# Side chains at the interface between a nanobody and a phage protein

The target is a small phage protein, or possibly one domain of it, and the binder is a 125-residue nanobody (VHH).

Target sequence: MKHKLLKIANDLNTLIIYSKENVECSFETGVCEDEVILFFHHYSDEYNTEVKNILFAEYHTSEALHDKFELAKKVIKGECLIDE

Starting nanobody: QVQLVESGGGLVQAGGSLRLSCAASGRISSKHNKGWFRQAPGKEREFVAAIIRRRGRTYYADSVKGRFTISRDNAKNTVYLQMNSLKPEDTAVYYCAARKPGVLGREQPSTYSYWGQGTQVTVSS

Folding the sequences together gives this model.
């Protein structure tokens, strides 16, 4: 599971760094009790809260992690918002 | 694919009013935030007004605050610019533009991915 989360983190960071879109994102890695958690943050005044997050955790299924990863990619590309 | 079509431009005397329309089409256009820009001869394209699709919040250049009003009709996928108390300085080609969801820089032309053809507004003294 940790290898999958590491790949997700590396791939998303690459997309953020080389993004052609003016999208404000940040990526946060946490470790709690030997469990890795990743937070993808997207900032926009289109959200009522002005920020939304995508959480990637070791307890998520492979299918859930894939769907979350695909959503994060679309957000970085300016294709949708997190809650869309 | 997004298409933007402006209408409502023309010649008007100073102090007069015009209403510009921008019809947007295409599946992606319902997710885009729209704005109005203008360009006078020999000048850079400048921000006029913007509206945030989801929240309906509006933003204006200082030079048009209180005189211009941006609005929308989501059912028609159309954005309007009501221009009151027009001045000769408002003479320009007015462009409707759309930017992708979550993209920042609502006042910067470079952040807008789609542009209309423009409509001429001429204000005579």
């Amino acid at each position: 599971m940790k290898h999958k989360l590491l790949k997700i983190a590396n791939d998303l960071n690459t997309l953020i760094i080389y993004s052609k879109e003016n999208v404000e994102c940040s990526f946060e890695t946490g470790v709690c009790e030997d469990e890795v958690i990743l937070f993808f943050h997207h900032y926009s005044d289109e959200y009522n809260t002005e920020v939304k997050n995508i959480l990637f955790a070791e307890y998520h299924t492979s299918e859930a992690l894939h769907d979350k990863f695909e959503l994060a990619k679309k957000v970085i590309k300016g294709e949708c918002l997190i809650d869309e | 694919q997004v298409q933007l079509v402006e209408s409502g431009g023309g010649l008007v005397q100073a102090g007069g009013s015009l209403r510009l329309s921008c019809a947007a089409s295409g599946r992606i256009s319902s997710k885009h935030n729209k704005g109005w820009f203008r360009q006078a001869p020999g000048k850079e394209r400048e921000f006029v007004a913007a509206i945030i699709r989801r929240r309906g919040r509006t933003y204006y250049a200082d030079s048009v605050k209180g005189r211009f009003t941006i609005s929308r009709d989501n059912a028609k996928n159309t954005v309007y610019l009501q221009m009151n108390s027009l001045k000769p300085e408002d003479t320009a080609v007015y462009y409707c533009a759309a930017r992708k969801p979550g993209v920042l820089g609502r006042e910067q032309p470079s952040t807008y991915s789609y542009w209309g053809q423009g409509t001429q507004v001429t204000v005579s003294s």

The site is acidic and made mostly of loops. It takes in target residues E21 to E24, the strand residues H42 and Y43 with the loop that follows (S44, D45, E46, N48), and a stretch near the C-terminus from G78 to E84. Numbering runs sequentially along each chain, with no antibody scheme applied.

All the structures and binding effects here are inferred by computation, not seen in experiments. Each round makes one or more swaps in the current lead, the best design so far, and is compared with it.

## Round 1: R53->M + R55->K + L104->T + T111->S

This set comes out ahead of the starting design in the prediction. In CDR2, M53 gives up the salt bridge that R53 made with target E84. K55 keeps the hydrogen bond to the backbone of target D45, adds one to the backbone of Y47, and lies along the loop from D45 to N48.

In CDR3, T104 retains the backbone hydrogen bonds to target N22 and rests against that residue instead of E24. S111 hydrogen-bonds to N22, which T111 only grazed. The added polar contacts may outweigh the lost salt bridge, but no single swap can take the credit. All four go into the current lead.

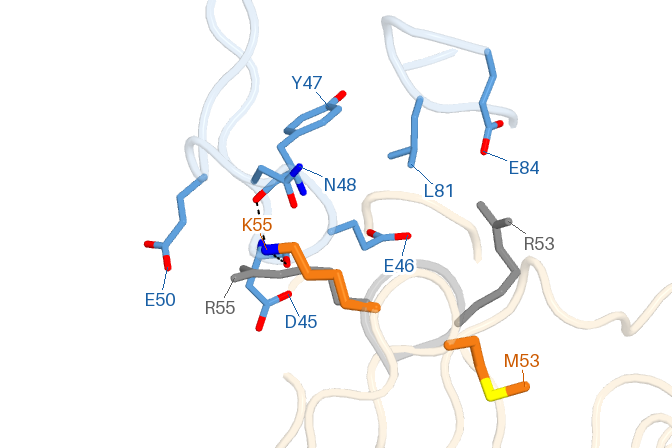
Binder swaps R55->K and R53->M near target D45 to N48 and E84, with old side chains in gray, new ones in orange and target residues in blue. Dashes in these pictures mark polar contacts in a single prediction; some don't hold up in repeat predictions, and the text doesn't count them.

## Round 2: R54->H

The variant is predicted to bind more weakly. R54, in CDR2, forms a salt bridge with target D83 and leans on E46 and L81, whereas H54 holds no lasting contact. Binder K55 also loses its hold on the D45 backbone and on E46, though it gains a hydrogen bond to N48.

Histidine is shorter than arginine and mostly neutral, so it probably lacks both the reach and the charge for this acidic patch. R54 stays.

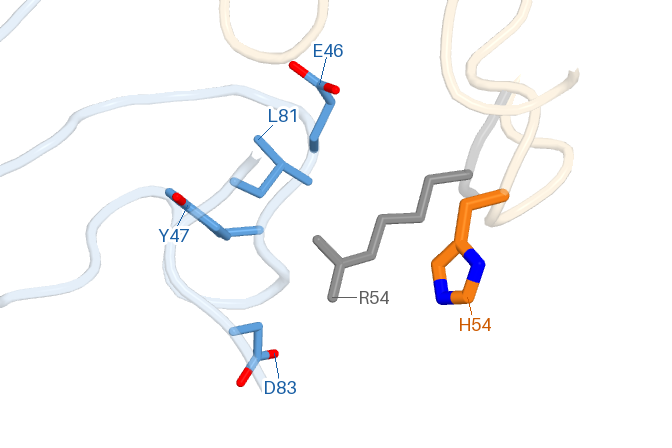
Binder swap R54->H beside target E46, Y47, L81 and D83.

## Round 3: G102->V

This swap is predicted to be severely damaging. G102, in CDR3, hydrogen-bonds through its backbone to target H42 and E46. With valine there, the nanobody can no longer be placed on the target with confidence.

Glycine lets a main chain approach closely and adopt angles that other residues find costly. A branched side chain could interfere with either, and the current lead keeps G102.

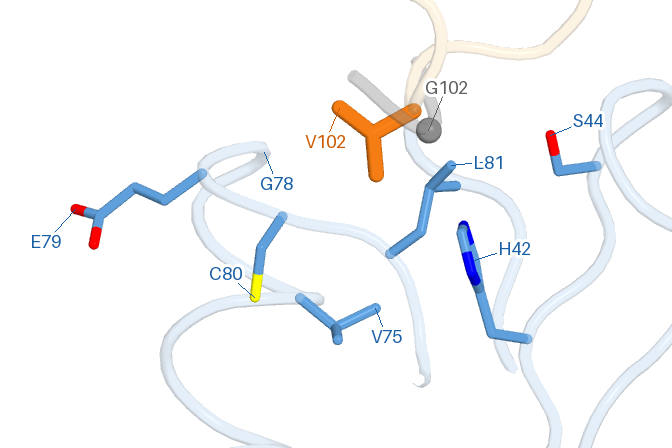
Binder swap G102->V with target H42, S44, V75 and G78 to L81.

## Round 4: N33->L

Here the swap is predicted to stabilize the complex. N33, in CDR1, hydrogen-bonds to target E46 and sits against it, while L33 has no persistent contact with the target.

The gains appear in CDR2. Binder R54 picks up a salt bridge with E84, and K55 hydrogen-bonds to N48 and the E46 backbone, although I52 and R54 shed some close contacts. Leucine may act indirectly, by changing how the neighboring loops settle. L33 joins the current lead.

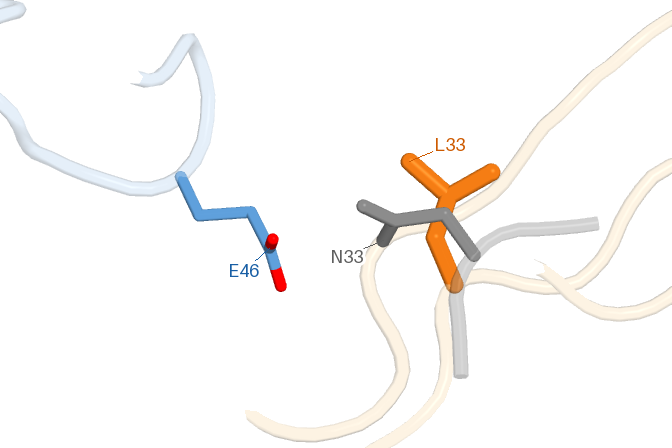
Binder swap N33->L next to target E46.

## Round 5: Y59->E + K100->E + P101->Q + R106->H

The combination falls far behind in the prediction, and no reliable binding arrangement emerges. In the current lead, CDR3 residues K100 and R106 form salt bridges with target E21 and D45 respectively. P101 nestles against G78, E79 and C80, while Y59 in CDR2 only brushes D45.

The swaps remove positive charge, add negative charge facing an acidic surface, and replace a rigid proline. Repulsion is a plausible cause, though the effects cannot be separated. None is kept.

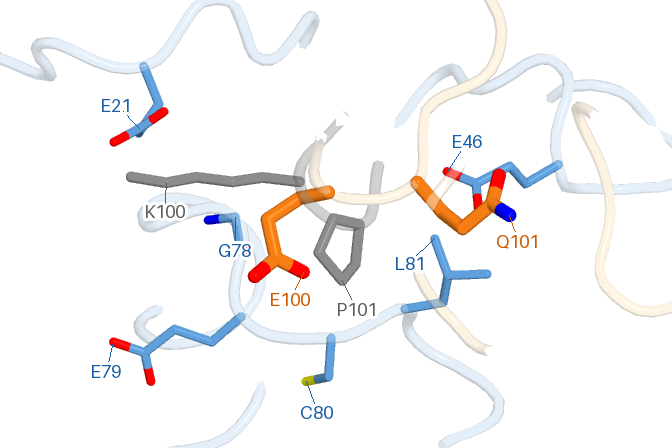
Binder swaps P101->Q and K100->E, overlaid on the current lead's pose, near target E21, E46 and G78 to L81.

## Round 6: R99->G

Removing this side chain is expected to reduce affinity sharply. R99, in CDR3, forms salt bridges with both D45 and E46 of the target, and the glycine variant yields no trustworthy model of the complex.

Arginine's broad guanidinium group is well suited to engaging adjacent carboxylates. Glycine offers them nothing and may also loosen the loop. R99 is retained.

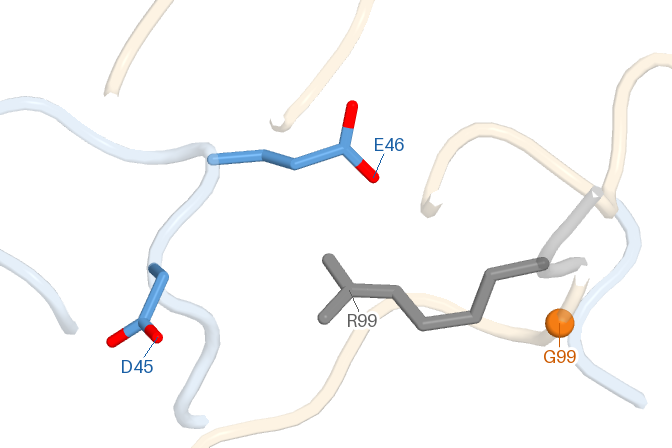
Binder swap R99->G opposite target D45 and E46.

## Round 7: K55->N

The swap is predicted to be advantageous. K55 hydrogen-bonds to target N48 and the backbone of E46, whereas N55 makes only glancing contact with N48. Binder T104 also loses a backbone hydrogen bond to N22, though its main-chain pairing with that residue survives.

The contacts do not explain the gain. They do suggest that position 55 need not be positively charged, even beside an acidic loop. N55 is carried into the current lead.

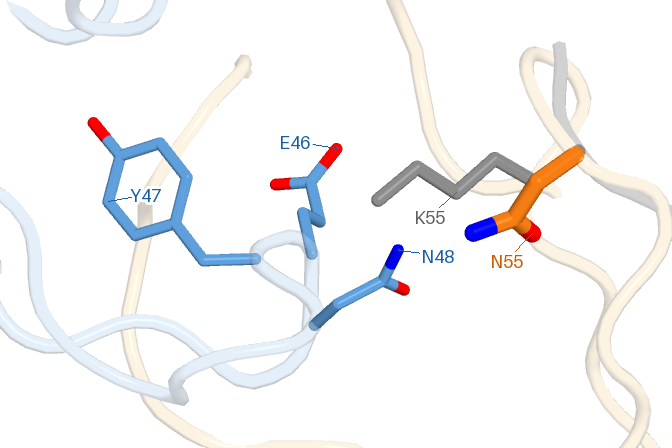
Binder swap K55->N alongside target E46, Y47 and N48.

## Round 8: R99->K + G102->Q + T104->Y + K100->G

Together these are predicted to destabilize the complex severely, leaving no dependable docked structure. All four lie in CDR3. They shorten the side chain that bridges target D45 and E46, remove the one that pairs with E21, add bulk where the backbone meets H42, and put a large ring beside N22.

Given round 3, losing G102 could be enough by itself, so this says little about whether lysine can stand in for R99. The current lead is unchanged.

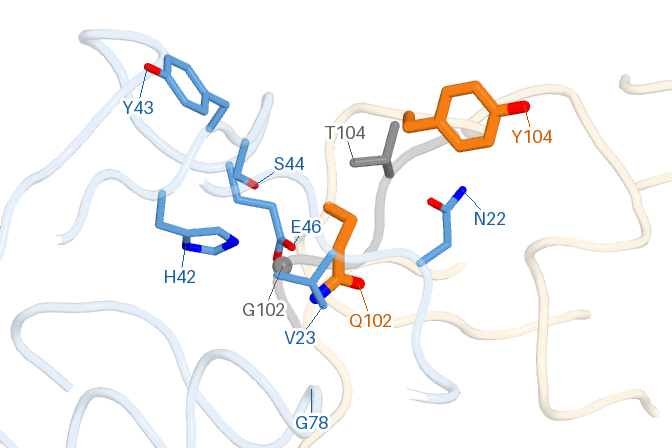
Binder swaps G102->Q and T104->Y, overlaid on the current lead's pose, with target N22, V23, H42 to S44, E46 and G78.

## Round 9: K31->Q + R54->H + Y59->R + T104->Y

This variant is predicted to bind much more weakly. R54 now forms salt bridges with target E46 and E84 and touches L81, and H54 trades all of that for a hydrogen bond to N48. Y104 keeps the main-chain pairing with N22 and lies against N22 and V23, but lacks T104's hydrogen bond to the E24 backbone.

K31 (CDR1) and Y59 are marginal contacts, and their replacements find no stable partner. Binder K100 and P101 both slip off target G78, and a new salt bridge from binder R57 to E50 does not make up the difference. H54 probably contributes, as in round 2, but the blame may be shared. The set is dropped.

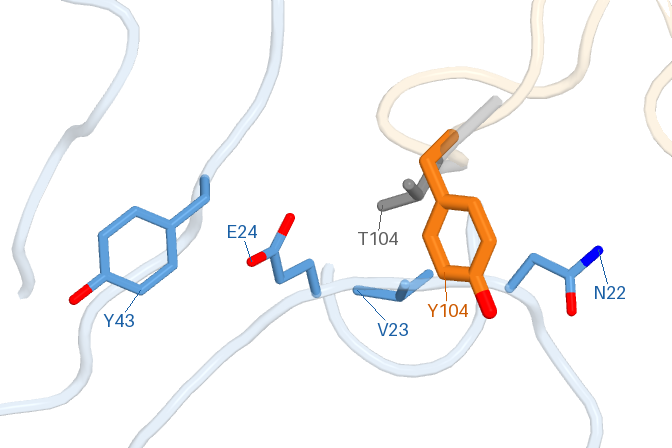
Binder swap T104->Y beside target N22, V23, E24 and Y43.

## Round 10: I52->L

Leucine comes out behind in the prediction. I52, in CDR2, rests against target E46, while L52 shifts to D45. Binder H32 gains contacts with E46 and L81, but P101 loses touch with G78.

The two side chains are isomers, so shape is the likely issue. Isoleucine branches closer to the backbone and may fit better against the aliphatic part of E46. I52 stays.

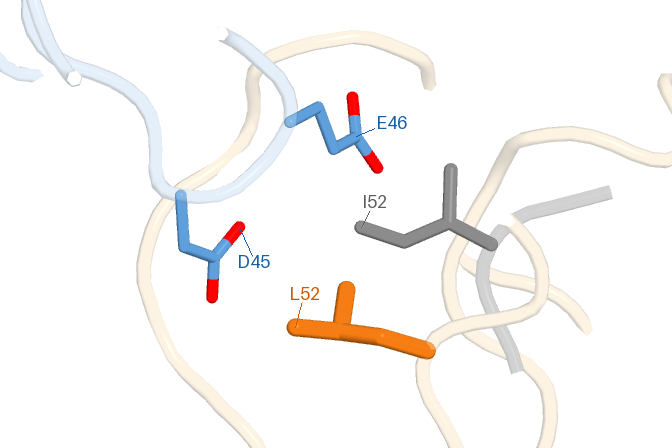
Binder swap I52->L near target D45 and E46.

## Round 11: V103->Y

A large drop in affinity is expected. V103, in CDR3, sits against target N22. Y103 touches more of the target, spreading over E21, N22 and V23 and hydrogen-bonding to E21, but binder K100 loses its close contact with E21 and G78.

The ring appears to gain its contacts at the expense of a neighbor's, a reminder that a residue can touch more and still fit worse. The current lead keeps valine.

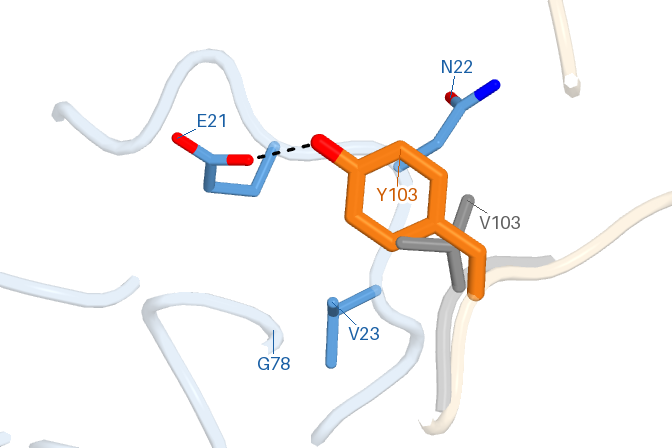
Binder swap V103->Y with target E21, N22, V23 and G78.

## Round 12: I52->L + R54->T + N55->L + T104->S

The prediction puts this set well behind the current lead. T54 makes no lasting contact, so the salt bridges to target E46 and E84 disappear. L52 again moves to D45, and L55 settles against E46. S104 preserves the pairing with N22 and hydrogen-bonds to E24.

The CDR2 changes are the likelier cause, since replacing I52 and R54 was unfavorable in single swaps. L55 and S104 cannot be judged separately, and nothing is carried forward.

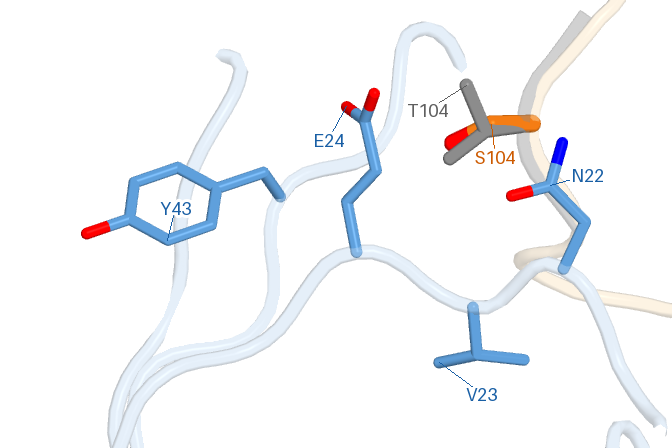
Binder swap T104->S beside target N22, V23, E24 and Y43.

## Round 13: N55->Q + R99->Y + K100->N + P101->N

These swaps are predicted to be highly damaging, and the modelled complex becomes unreliable. N55 contributes little direct contact. R99 and K100, however, supply salt bridges to target D45, E46 and E21 that neutral replacements cannot form, and P101 fits against G78 to C80.

Losing R99 may be sufficient, in line with round 6, though the other swaps could add to it. The current lead stands.

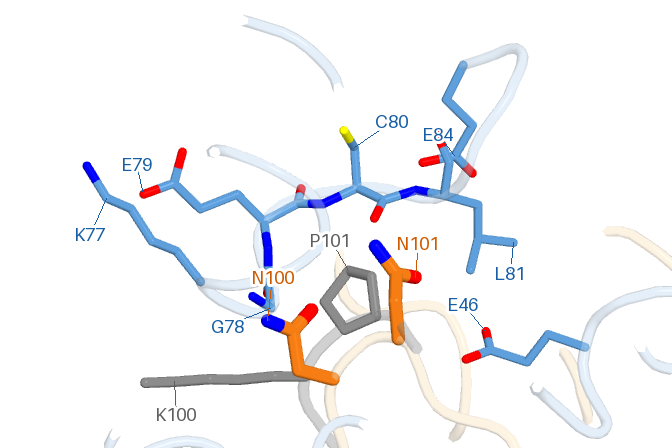
Binder swaps P101->N and K100->N, overlaid on the current lead's pose, near target E46, K77 to L81 and E84.

## Round 14: G102->M

Methionine is predicted to destabilize the complex greatly. No convincing pose remains to support the backbone hydrogen bonds that G102 makes to target H42 and E46.

Methionine is flexible and unbranched, yet it shares the fate of valine. That suggests the problem is having a sizable side chain here at all, whatever its shape. G102 remains.

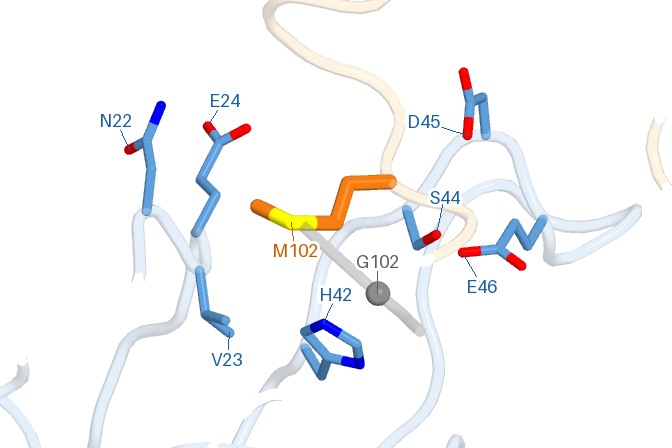
Binder swap G102->M, overlaid on the current lead's pose, among target N22 to E24, H42 and S44 to E46.

## Round 15: I52->R

The arginine variant is predicted to bind far more weakly. R52 keeps the contact with target E46 and adds salt bridges to E46 and E84, so the contacts alone do not account for the loss.

Binder R54 already serves both carboxylates, and R99 also engages E46. Another arginine may crowd like charges together or be costly to bury. Along with round 10, this points to a need for isoleucine's particular shape, and I52 is kept.

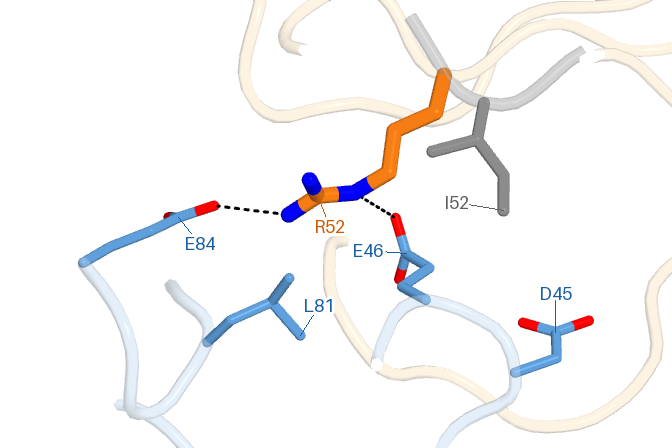
Binder swap I52->R with target D45, E46, L81 and E84.

## Round 16: H32->Y + I52->S + G105->N + E107->Y

This group is expected to reduce affinity greatly, with no credible bound arrangement found. Of the four original residues, only I52 is in regular contact with the target, and serine is probably too small and polar to replace it against E46.

H32 in CDR1 and G105 and E107 in CDR3 could still matter for loop shape, so the cause is unresolved. All four swaps are discarded.

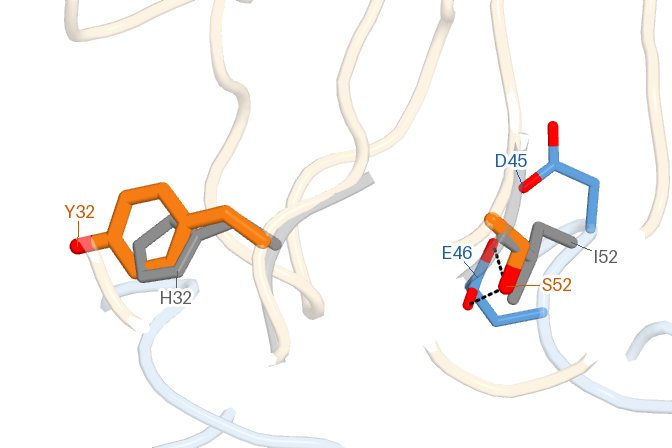
Binder swaps I52->S and H32->Y near target D45 and E46.

## Round 17: I52->S + N55->K + V103->G + P109->E

The variant lands far behind in the prediction, and its position on the target is uncertain. S52 and G103 strip away the nonpolar side chains that meet target E46 and N22. K55 reverses the favorable swap of round 7, and E109 replaces a CDR3 proline that has no regular target contact.

Lost packing and a floppier CDR3 are both plausible, but neither is isolated. The current lead is retained.

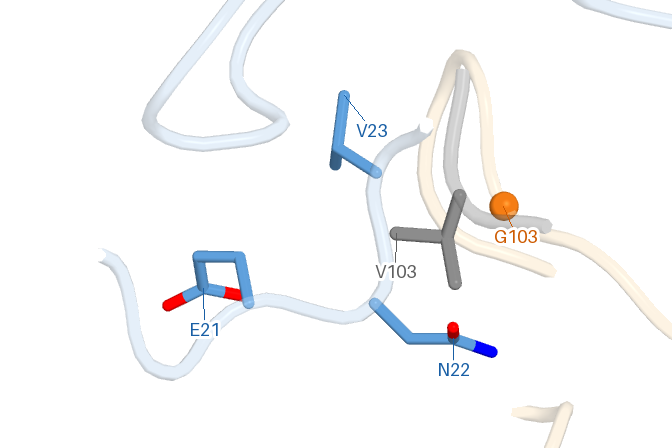
Binder swap V103->G beside target E21, N22 and V23.

## The resulting design

The best design overall is the one from round 7, which differs from the start by N33->L + R53->M + R55->N + L104->T + T111->S. It comes out far ahead of the starting nanobody in the prediction, although confidence in its modelled interface is only moderate.

Final sequence: QVQLVESGGGLVQAGGSLRLSCAASGRISSKHLKGWFRQAPGKEREFVAAIIMRNGRTYYADSVKGRFTISRDNAKNTVYLQMNSLKPEDTAVYYCAARKPGVTGREQPSSYSYWGQGTQVTVSS

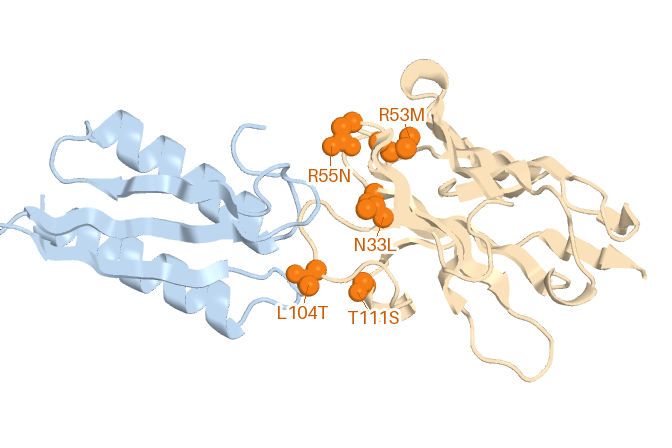
The whole final complex, with the target in pale blue, the binder in pale orange and side chains that differ from the start as orange spheres.

## What this target wants from a binder

The predictions favor long, positively charged side chains at specific places: binder R99 against target D45 and E46, and R54 against E46 and E84. K100 and R106 also form salt bridges, with E21 and D45, but were only changed alongside other residues, so their individual importance is less certain.

Around these charges, the models favor a close, compact fit. That means glycine at 102, whose backbone bonds to target H42 and E46, isoleucine at 52 against E46, and valine at 103 against N22. P101 lies against G78 to C80, and position 104 pairs with N22 mainly through its backbone, which it can do with several different side chains. At the edge of the interface, leucine is preferred to asparagine at 33, and asparagine to lysine at 55, though neither makes much direct contact.

The predictions argue against adding bulk at 102 or 103, replacing I52, or giving up the arginines at 54 and 99. They also caution against adding positive charge simply because the target is acidic, or choosing a swap because it makes more contacts.